Case study: a three-helix minibinder for a DUF6471 domain-containing protein

Target, DUF6471 domain-containing protein from Comamonadaceae: MTTRTTAASSSQTPEWAEWEELAWSTLVDAMKQHKVGYKVLSRELEKFGIYESPGQLNRKVNRKKFSAAFLLACLEAIDPDGEG

Starting binder, 68 residues: MSLALRMSRARLRALIKSVARWFLAKLRRRGRKGSAEEFLEAFYEFFKEQDGDEEIAELVKEVLEEII

Folding the sequences together gives this model.
């Protein structure tokens, strides 16, 4: 039967876990660049109806399983005038 | 949660474009050699599967057409 390593798919595309790492590194890098910590992020995210403490955000971000919507909200919260 | 209710459509599009470009740049840095089309299709699937938000999925599709 077909193996999971069949080359017909994803020969050059990342595995799902690597996509999660890319999203994580993008968010963490943006936080570093703009010097935004989880306290500030927590407050700014209230604009998007997201009510999580800084500790909850820290755990959620580093678990690397956050949604695309969460990522986008965080990036907007960090740099609302952002370089797009 | 619907970001479209809290953020302008134009800003969402700009953010999605930036994220797509950042992902592609990071993939290149890691030595991945795929077509941009293949990477962007996988990017769309990742965002669609993670969120399930129809508005965000639609915006991602629109942005990918602009990048390609």
């Amino acid at each position: 039967m077909t193996t999971r390593t069949t080359a017909a798919s994803s020969s050059q595309t990342p595995e799902w876990a690597e996509w999660e790492e890319l999203a994580w590194s993008t968010l963490v890098d943006a936080m570093k660049q703009h010097k935004v910590g989880y306290k500030v992020l927590s407050r700014e995210l209230e604009k998007f109806g997201i009510y999580e403490s800084p500790g909850q955000l820290n755990r959620k971000v580093n678990r690397k399983k956050f949604s695309a919507a969460f990522l986008l909200a965080c990036l907007e919260a960090i740099d609302p005038d952002g370089e797009g | 949660m619907s970001l479209a209710l809290r953020m302008s459509r134009a800003r969402l599009r700009a953010l999605i474009k930036s994220v797509a470009r950042w992902f592609l740049a990071k993939l290149r840095r890691r030595g991945r050699k795929g077509s941009a089309e293949e990477f962007l299709e996988a990017f769309y699937e990742f965002f669609k599967e993670q969120d399930g938000d129809e508005e965000i999925a639609e915006l991602v599709k629109e942005v990918l057409e602009e990048i390609i």

Every structure and every outcome below was computed, not measured: a structural model considers these effects likely, but no experiment has confirmed them.

1. The first candidate carried K26V + F39D + F46G. K26, on the binder's helix 1, lay against the target's L22, S25 and T26, with a hydrogen bond to S25 and a salt bridge to D29. F39 and F46 are on helix 2; F39 touched the target's Q12 and P14, while F46 sat among W16, W19, E20 and A23. The candidate scored far below the starting design, which was kept. The model could no longer place the binder reliably, so no new contacts can be read. Valine cannot pair with D29 and glycine has no side chain to offer the tryptophans, which may have contributed, but the three replacements cannot be separated.

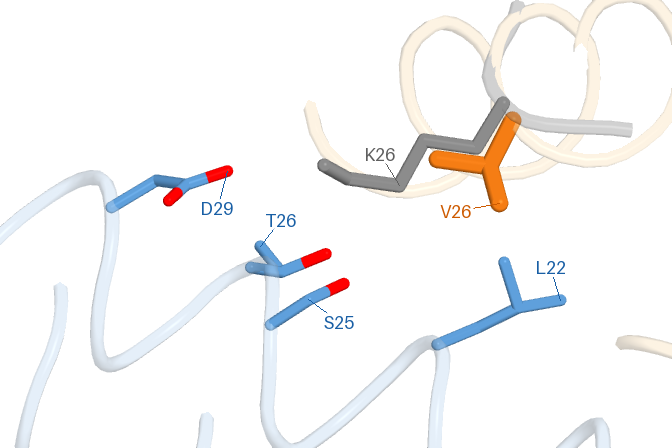
K26V laid onto the earlier design's pose, with the old side chain in gray, the new one in orange and the target's L22, S25, T26 and D29 in blue. Here and below, any dashes link polar atoms that lie close in one sampled model; the text counts only contacts that most of the models share.

2. The next candidate combined F47M + Q50T + D51A, all near the end of helix 2. F47 touched the target's A68 and L72. Q50 lay against W16, and its side chain hydrogen-bonded to the backbone of F66; the side chain of D51 did the same with the backbone of A69. The candidate came out ahead in the prediction, and all three replacements were carried forward. M47 kept A68 but lost L72, T50 formed a backbone-to-backbone hydrogen bond with A68, and A51 made only light contact with S67, A68 and A69. On helix 1, L15 also lost its contact with L75. Contacts were mostly given up, so they do not explain the gain.

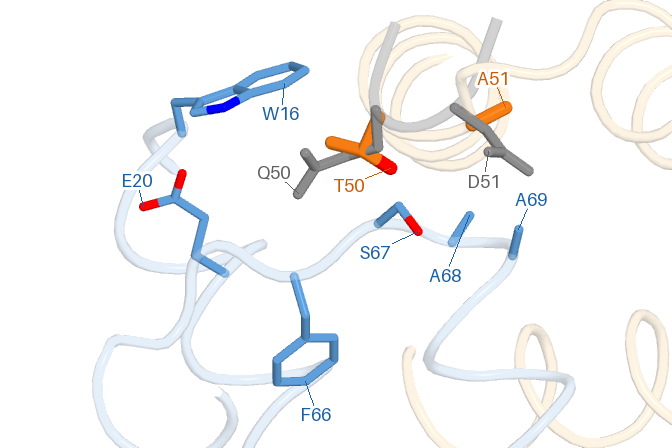
Q50T and D51A, shown with the target's W16, E20, F66, S67, A68 and A69.

3. V19M + A42M + F43Y came next. V19, on helix 1, only grazed the target's L71, L72 and L75. On helix 2, A42 touched T13 and W19, and F43 rested on W19. This was a far poorer predicted binder than the best design so far, which stayed in place. Yet the contacts had not thinned: M19 lay firmly against L71 and L75, M42 against P14 and W19, and Y43 still against W19. The contacts therefore do not account for the drop, a reminder that more touching surface need not mean stronger predicted binding.

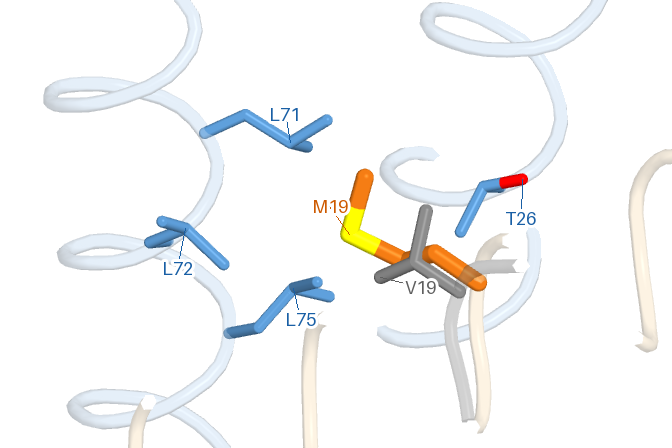
V19M, shown with the target's T26, L71, L72 and L75.

4. Two helix 1 residues changed in F23T + K26M. F23 was lodged against the target's W19, L22 and A23; K26 touched L22 and held a salt bridge with D29. Predicted binding was far weaker, and the best design so far was retained. The model found no dependable placement for this binder. Threonine is smaller than phenylalanine and lacks its ring, while methionine carries no charge to answer D29; either loss, or both, could lie behind the result.

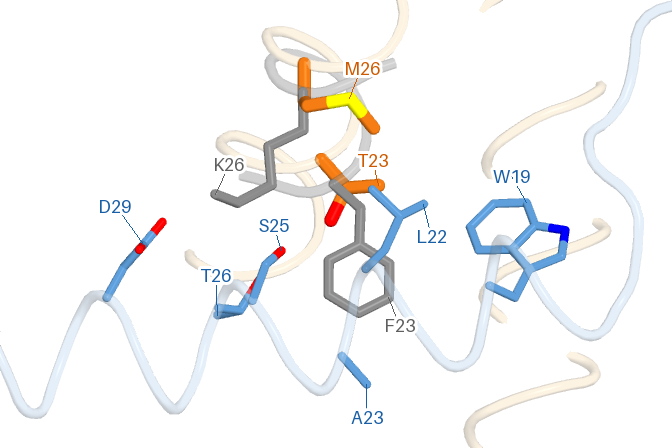
F23T and K26M laid onto the earlier design's pose, with the target's W19, L22, A23, S25, T26 and D29.

5. R11Y + F23L + R30E also fell on helix 1. R11 formed a salt bridge with the target's E76, and its side chain hydrogen-bonded to the backbone of P80. F23 filled its place beside W19, L22 and A23, and R30 paired with E18 and E21. The candidate scored far below the best design so far and was not carried forward. Its position on the target could not be predicted with confidence. A likely contributor is charge: R30E would set a negative side chain near two negative target residues, though the other replacements may matter as much.

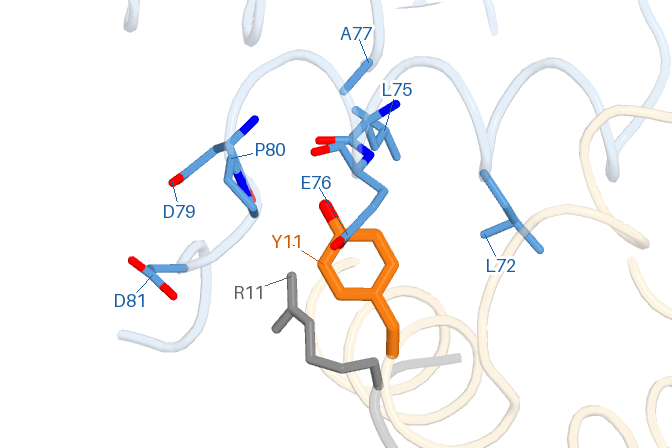
R11Y laid onto the earlier design's pose, with the target's L72, L75, E76, A77, D79, P80 and D81.

6. In F23L + F43M, two phenylalanines gave way to flexible aliphatic side chains. F23 touched the target's W19, L22 and A23 from helix 1, and F43 touched W19 from helix 2. The candidate came out far behind in the prediction, leaving the best design so far unchanged. Again the model gave no trustworthy pose. Both replacements removed an aromatic ring from beside W19, which may be the shared cause, but the pair does not show which loss counted more.

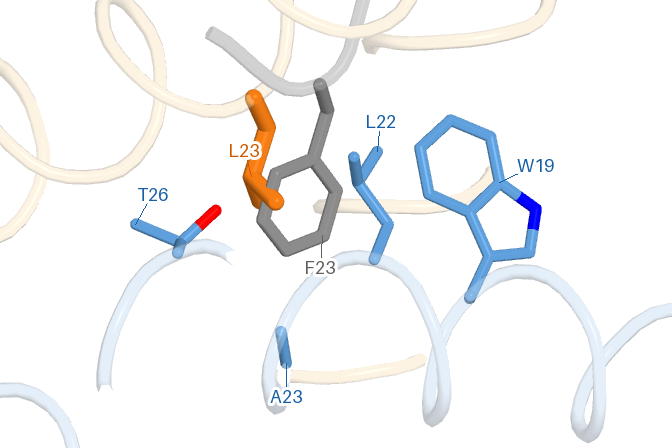
F23L, shown with the target's W19, L22, A23 and T26.

7. F23Y + K33S + F46N touched three regions. F23 met the target's W19, L22 and A23; K33, in the loop between helices 1 and 2, only brushed Q12; F46 sat among W16, W19, E20 and A23. Predicted binding was much weaker, and the candidate was set aside. No reliable arrangement emerged from the model. Asparagine is polar and smaller than phenylalanine, so it probably suits the tryptophan-lined site poorly. Whether the added hydroxyl of Y23 also did harm cannot be told from this combination.

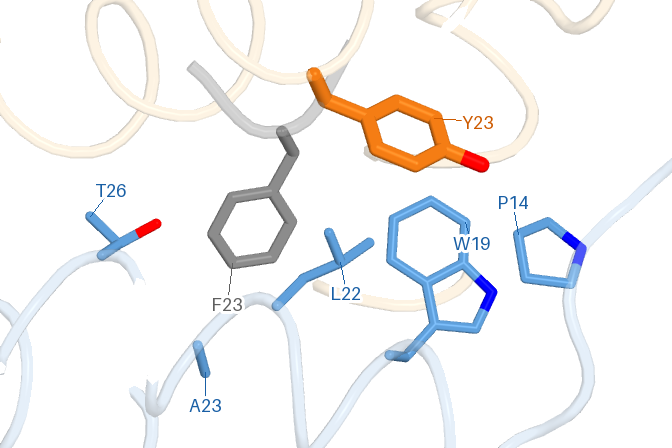
F23Y laid onto the earlier design's pose, with the target's P14, W19, L22, A23 and T26.

8. L3M + L12Y followed. L3 lies in the binder's leading loop and touched the target's F48, while L12, on helix 1, rested on L72. The candidate was a far poorer predicted binder than the best design so far, which stood. The model did not settle on a pose. Tyrosine is larger than leucine and carries a polar hydroxyl, so it may fit badly against L72; the milder L3M cannot be cleared, since the two were tried together.

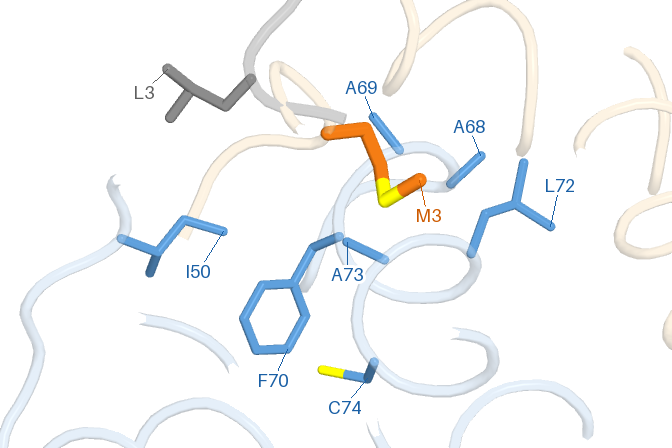
L3M laid onto the earlier design's pose, with the target's I50, A68, A69, F70, L72, A73 and C74.

9. The replacements here were L12Q + R32I + A51G. L12 touched the target's L72, R32 in the loop after helix 1 held a salt bridge with E18, and A51 on helix 2 lightly touched S67, A68 and A69. The result was far below the best design so far, which was kept. Q12 had no steady contact with the target, I32 merely grazed Q12 and E18 of the target, and G51 kept a light touch on S67 and A68. The loss of the charge pairing with E18 and of the greasy contact with L72 plausibly both weigh here.

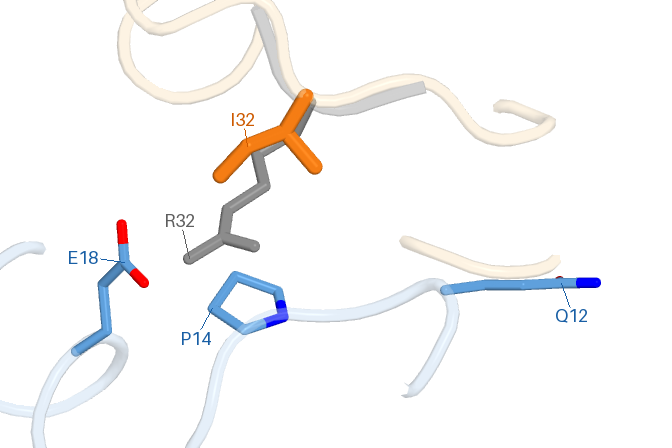
R32I, shown with the target's Q12, P14 and E18.

10. K33F + E45R + D53S changed three residues at the margin. K33 brushed the target's Q12, E45 on helix 2 barely reached W16, and D53, in the loop after helix 2, had no steady contact. The candidate scored about level with the best design so far, and its replacements were not carried forward. F33 lost even the light contact with Q12, R45 still only grazed W16, and S53 remained clear of the target. With so little contact before or after, a small effect is unsurprising.

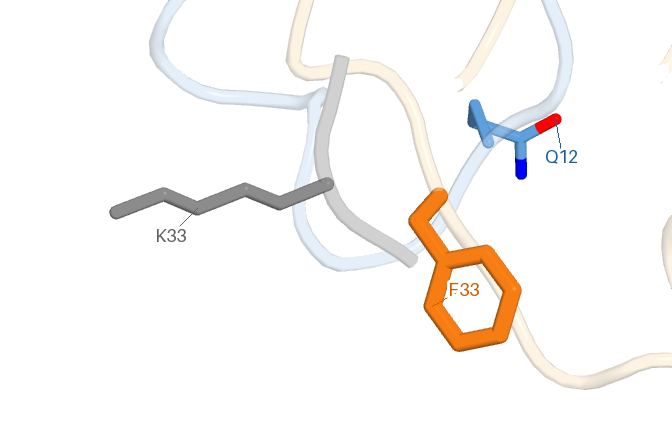
K33F, shown with the target's Q12.

11. I16V + R30K + F46M were conservative by most standards. I16, on helix 1, touched the target's L72; R30 formed salt bridges with E18 and E21; F46 sat among W16, W19, E20 and A23. Even so, the candidate came out far behind in the prediction and was not adopted. The model offered no pose worth reading for contacts. Lysine keeps the positive charge of R30, so lost charge is not the obvious culprit. Methionine's lack of an aromatic ring may matter more, though this is not isolated.

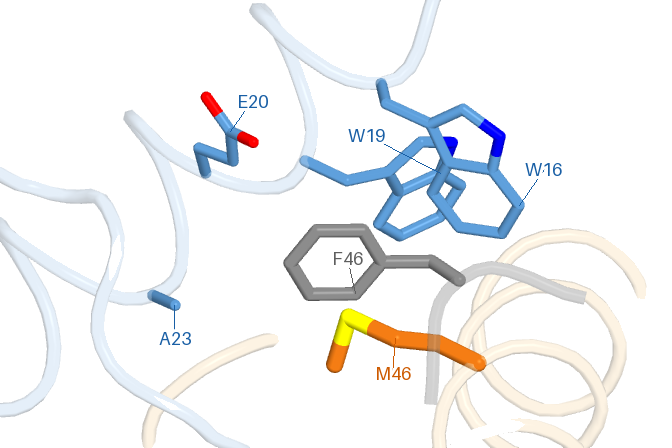
F46M, shown with the target's W16, W19, E20 and A23.

12. L27F + F39L + E45F rearranged hydrophobic side chains. L27, on helix 1, touched the target's P14 and L22, while F39 and E45 on helix 2 had only light contact with W19 and W16 respectively. Predicted binding was weaker, and the best design so far remained. F27 gained E18 and W19 while keeping P14 and L22, L39 grazed P14 and W19, and F45 still barely reached W16. The unchanged T50 also came to rest on W16. The contacts grew as the prediction worsened, so they leave the result unexplained.

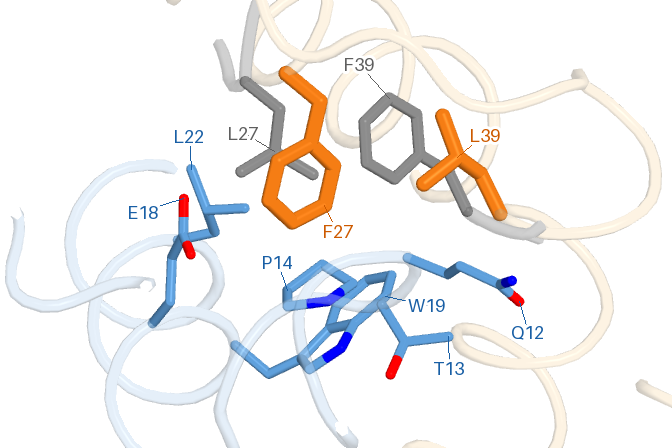
L27F and F39L, shown with the target's Q12, T13, P14, E18, W19 and L22.

13. R11G + I16V + F23W all lay on helix 1. R11 paired with the target's E76 and hydrogen-bonded through its side chain to the backbone of P80; I16 touched L72; F23 met W19, L22 and A23. This candidate scored far below the best design so far, which was left as it was. No confident placement was obtained. Glycine removes the charge that answered E76, one probable cost. W23 is still aromatic, so a ring at that position was evidently not enough to rescue this combination.

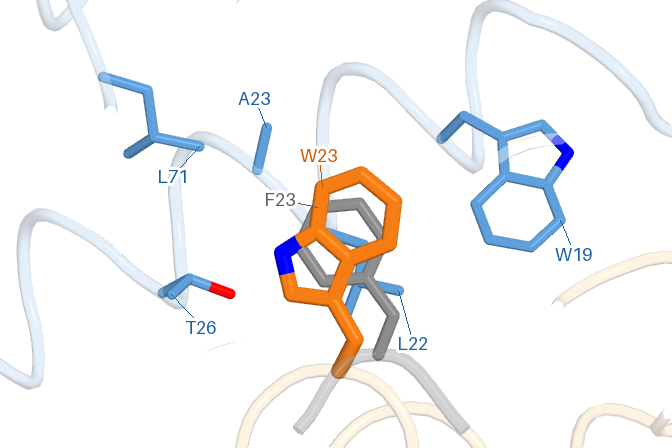
F23W, shown with the target's W19, L22, A23, T26 and L71.

14. F23L + A51M paired a helix 1 replacement with one on helix 2. F23 touched the target's W19, L22 and A23, and A51 lightly touched S67, A68 and A69. The candidate was a much poorer predicted binder, and neither replacement was kept. The model could not fix the binder on the target. Leucine offers no ring to W19, and methionine is much bulkier than alanine beside S67 and A68; either could be responsible.

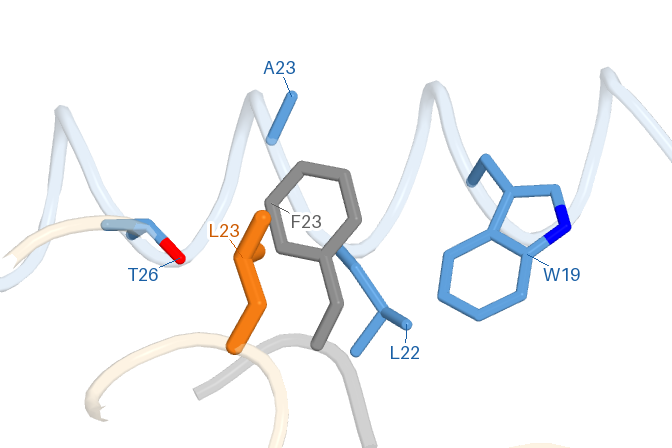
F23L, shown with the target's W19, L22, A23 and T26.

15. A42R + E45R placed two arginines on helix 2. A42 touched the target's T13 and W19, and E45 barely reached W16. The candidate scored above the best design so far, and both replacements were carried forward. R42 formed a salt bridge with E15 and stayed against W19, while R45 still only grazed W16. The new charge pairing with E15 is the likeliest reason, especially as E45R had made little difference in an earlier combination, but A42R was not tested alone.

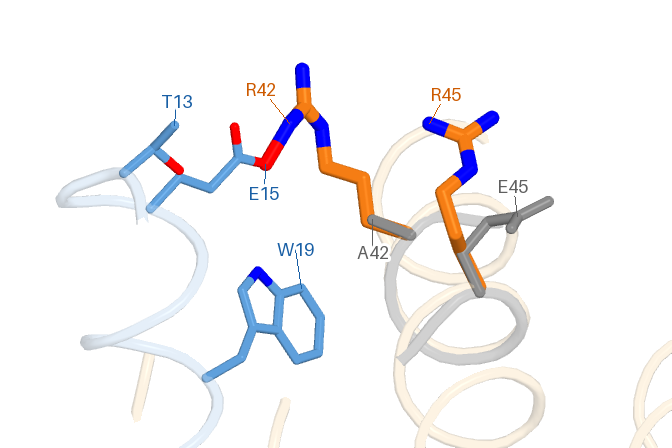
A42R and E45R, shown with the target's T13, E15 and W19.

16. F23W + F46L + E49Y altered three residues facing the target's tryptophans. F23 touched W19, L22 and A23; F46 sat among W16, W19, E20 and A23; E49, on helix 2, lay against W16. Predicted binding was far weaker, and the best design so far held its place. The model gave no dependable pose. Leucine at 46 gives up the aromatic ring, a possible cause, but the three effects remain entangled.

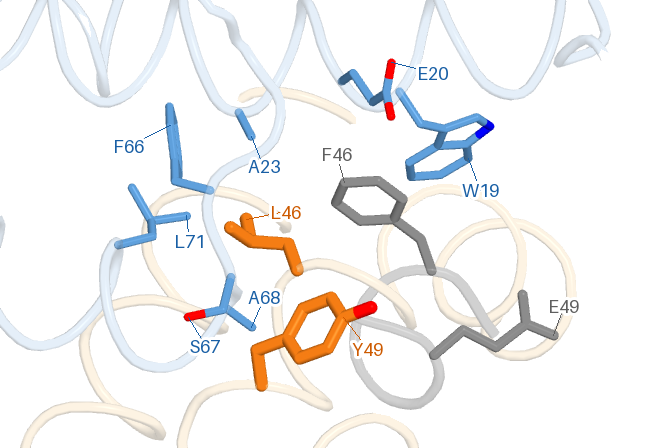
F46L and E49Y laid onto the earlier design's pose, with the target's W19, E20, A23, F66, S67, A68 and L71.

The overall best is the design that gained A42R + E45R on top of F47M + Q50T + D51A. It is predicted to be a far better binder than the starting design, with a confidently modelled interface.

Final binder: MSLALRMSRARLRALIKSVARWFLAKLRRRGRKGSAEEFLERFYRFMKETAGDEEIAELVKEVLEEII

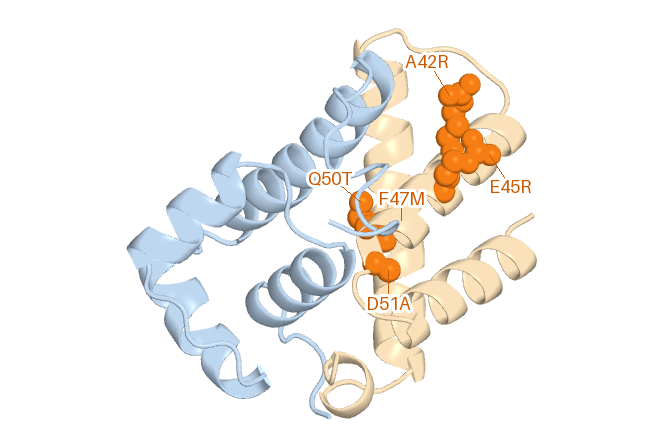
The whole final complex, with the target in pale blue, the binder in pale orange and the side chains that differ from the start as orange spheres.

What this target wants from a binder, as far as the predictions go, is a greasy core ringed by positive charge. The core centers on F23 and F46, which meet the target's W16, W19, L22 and A23. Threonine, leucine, tyrosine and tryptophan at 23, and glycine, asparagine, methionine and leucine at 46, appeared only in candidates that fell far behind. Each came with other replacements, so the case is strong but not isolated; keeping phenylalanine at both is favored. Farther along helix 1, L12 and I16 supply aliphatic contact with L72, and the variants tried there also fared badly in combination.

Around this core the target is acidic. The predictions favor positive side chains at R11 for E76 and D81, K26 for D29, R32 for E18 and R42 for E15. Uncharged replacements at 11, 26 and 32 occurred only in much weaker candidates. R30 also faces acidic residues, though even lysine there came in a failed mix, so charge may not be its only role.

Near the target's S67, A68 and A69, the set M47, T50 and A51 is favored as a group, without showing which member helps. At 51, glycine and methionine both appeared in losing company. Positions 33, 45 and 53 look more forgiving, but not of everything: E45F was part of a weaker candidate. Above all, avoid judging a replacement by added contact alone, since V19M and L27F both gained contacts in candidates that were predicted to bind less well.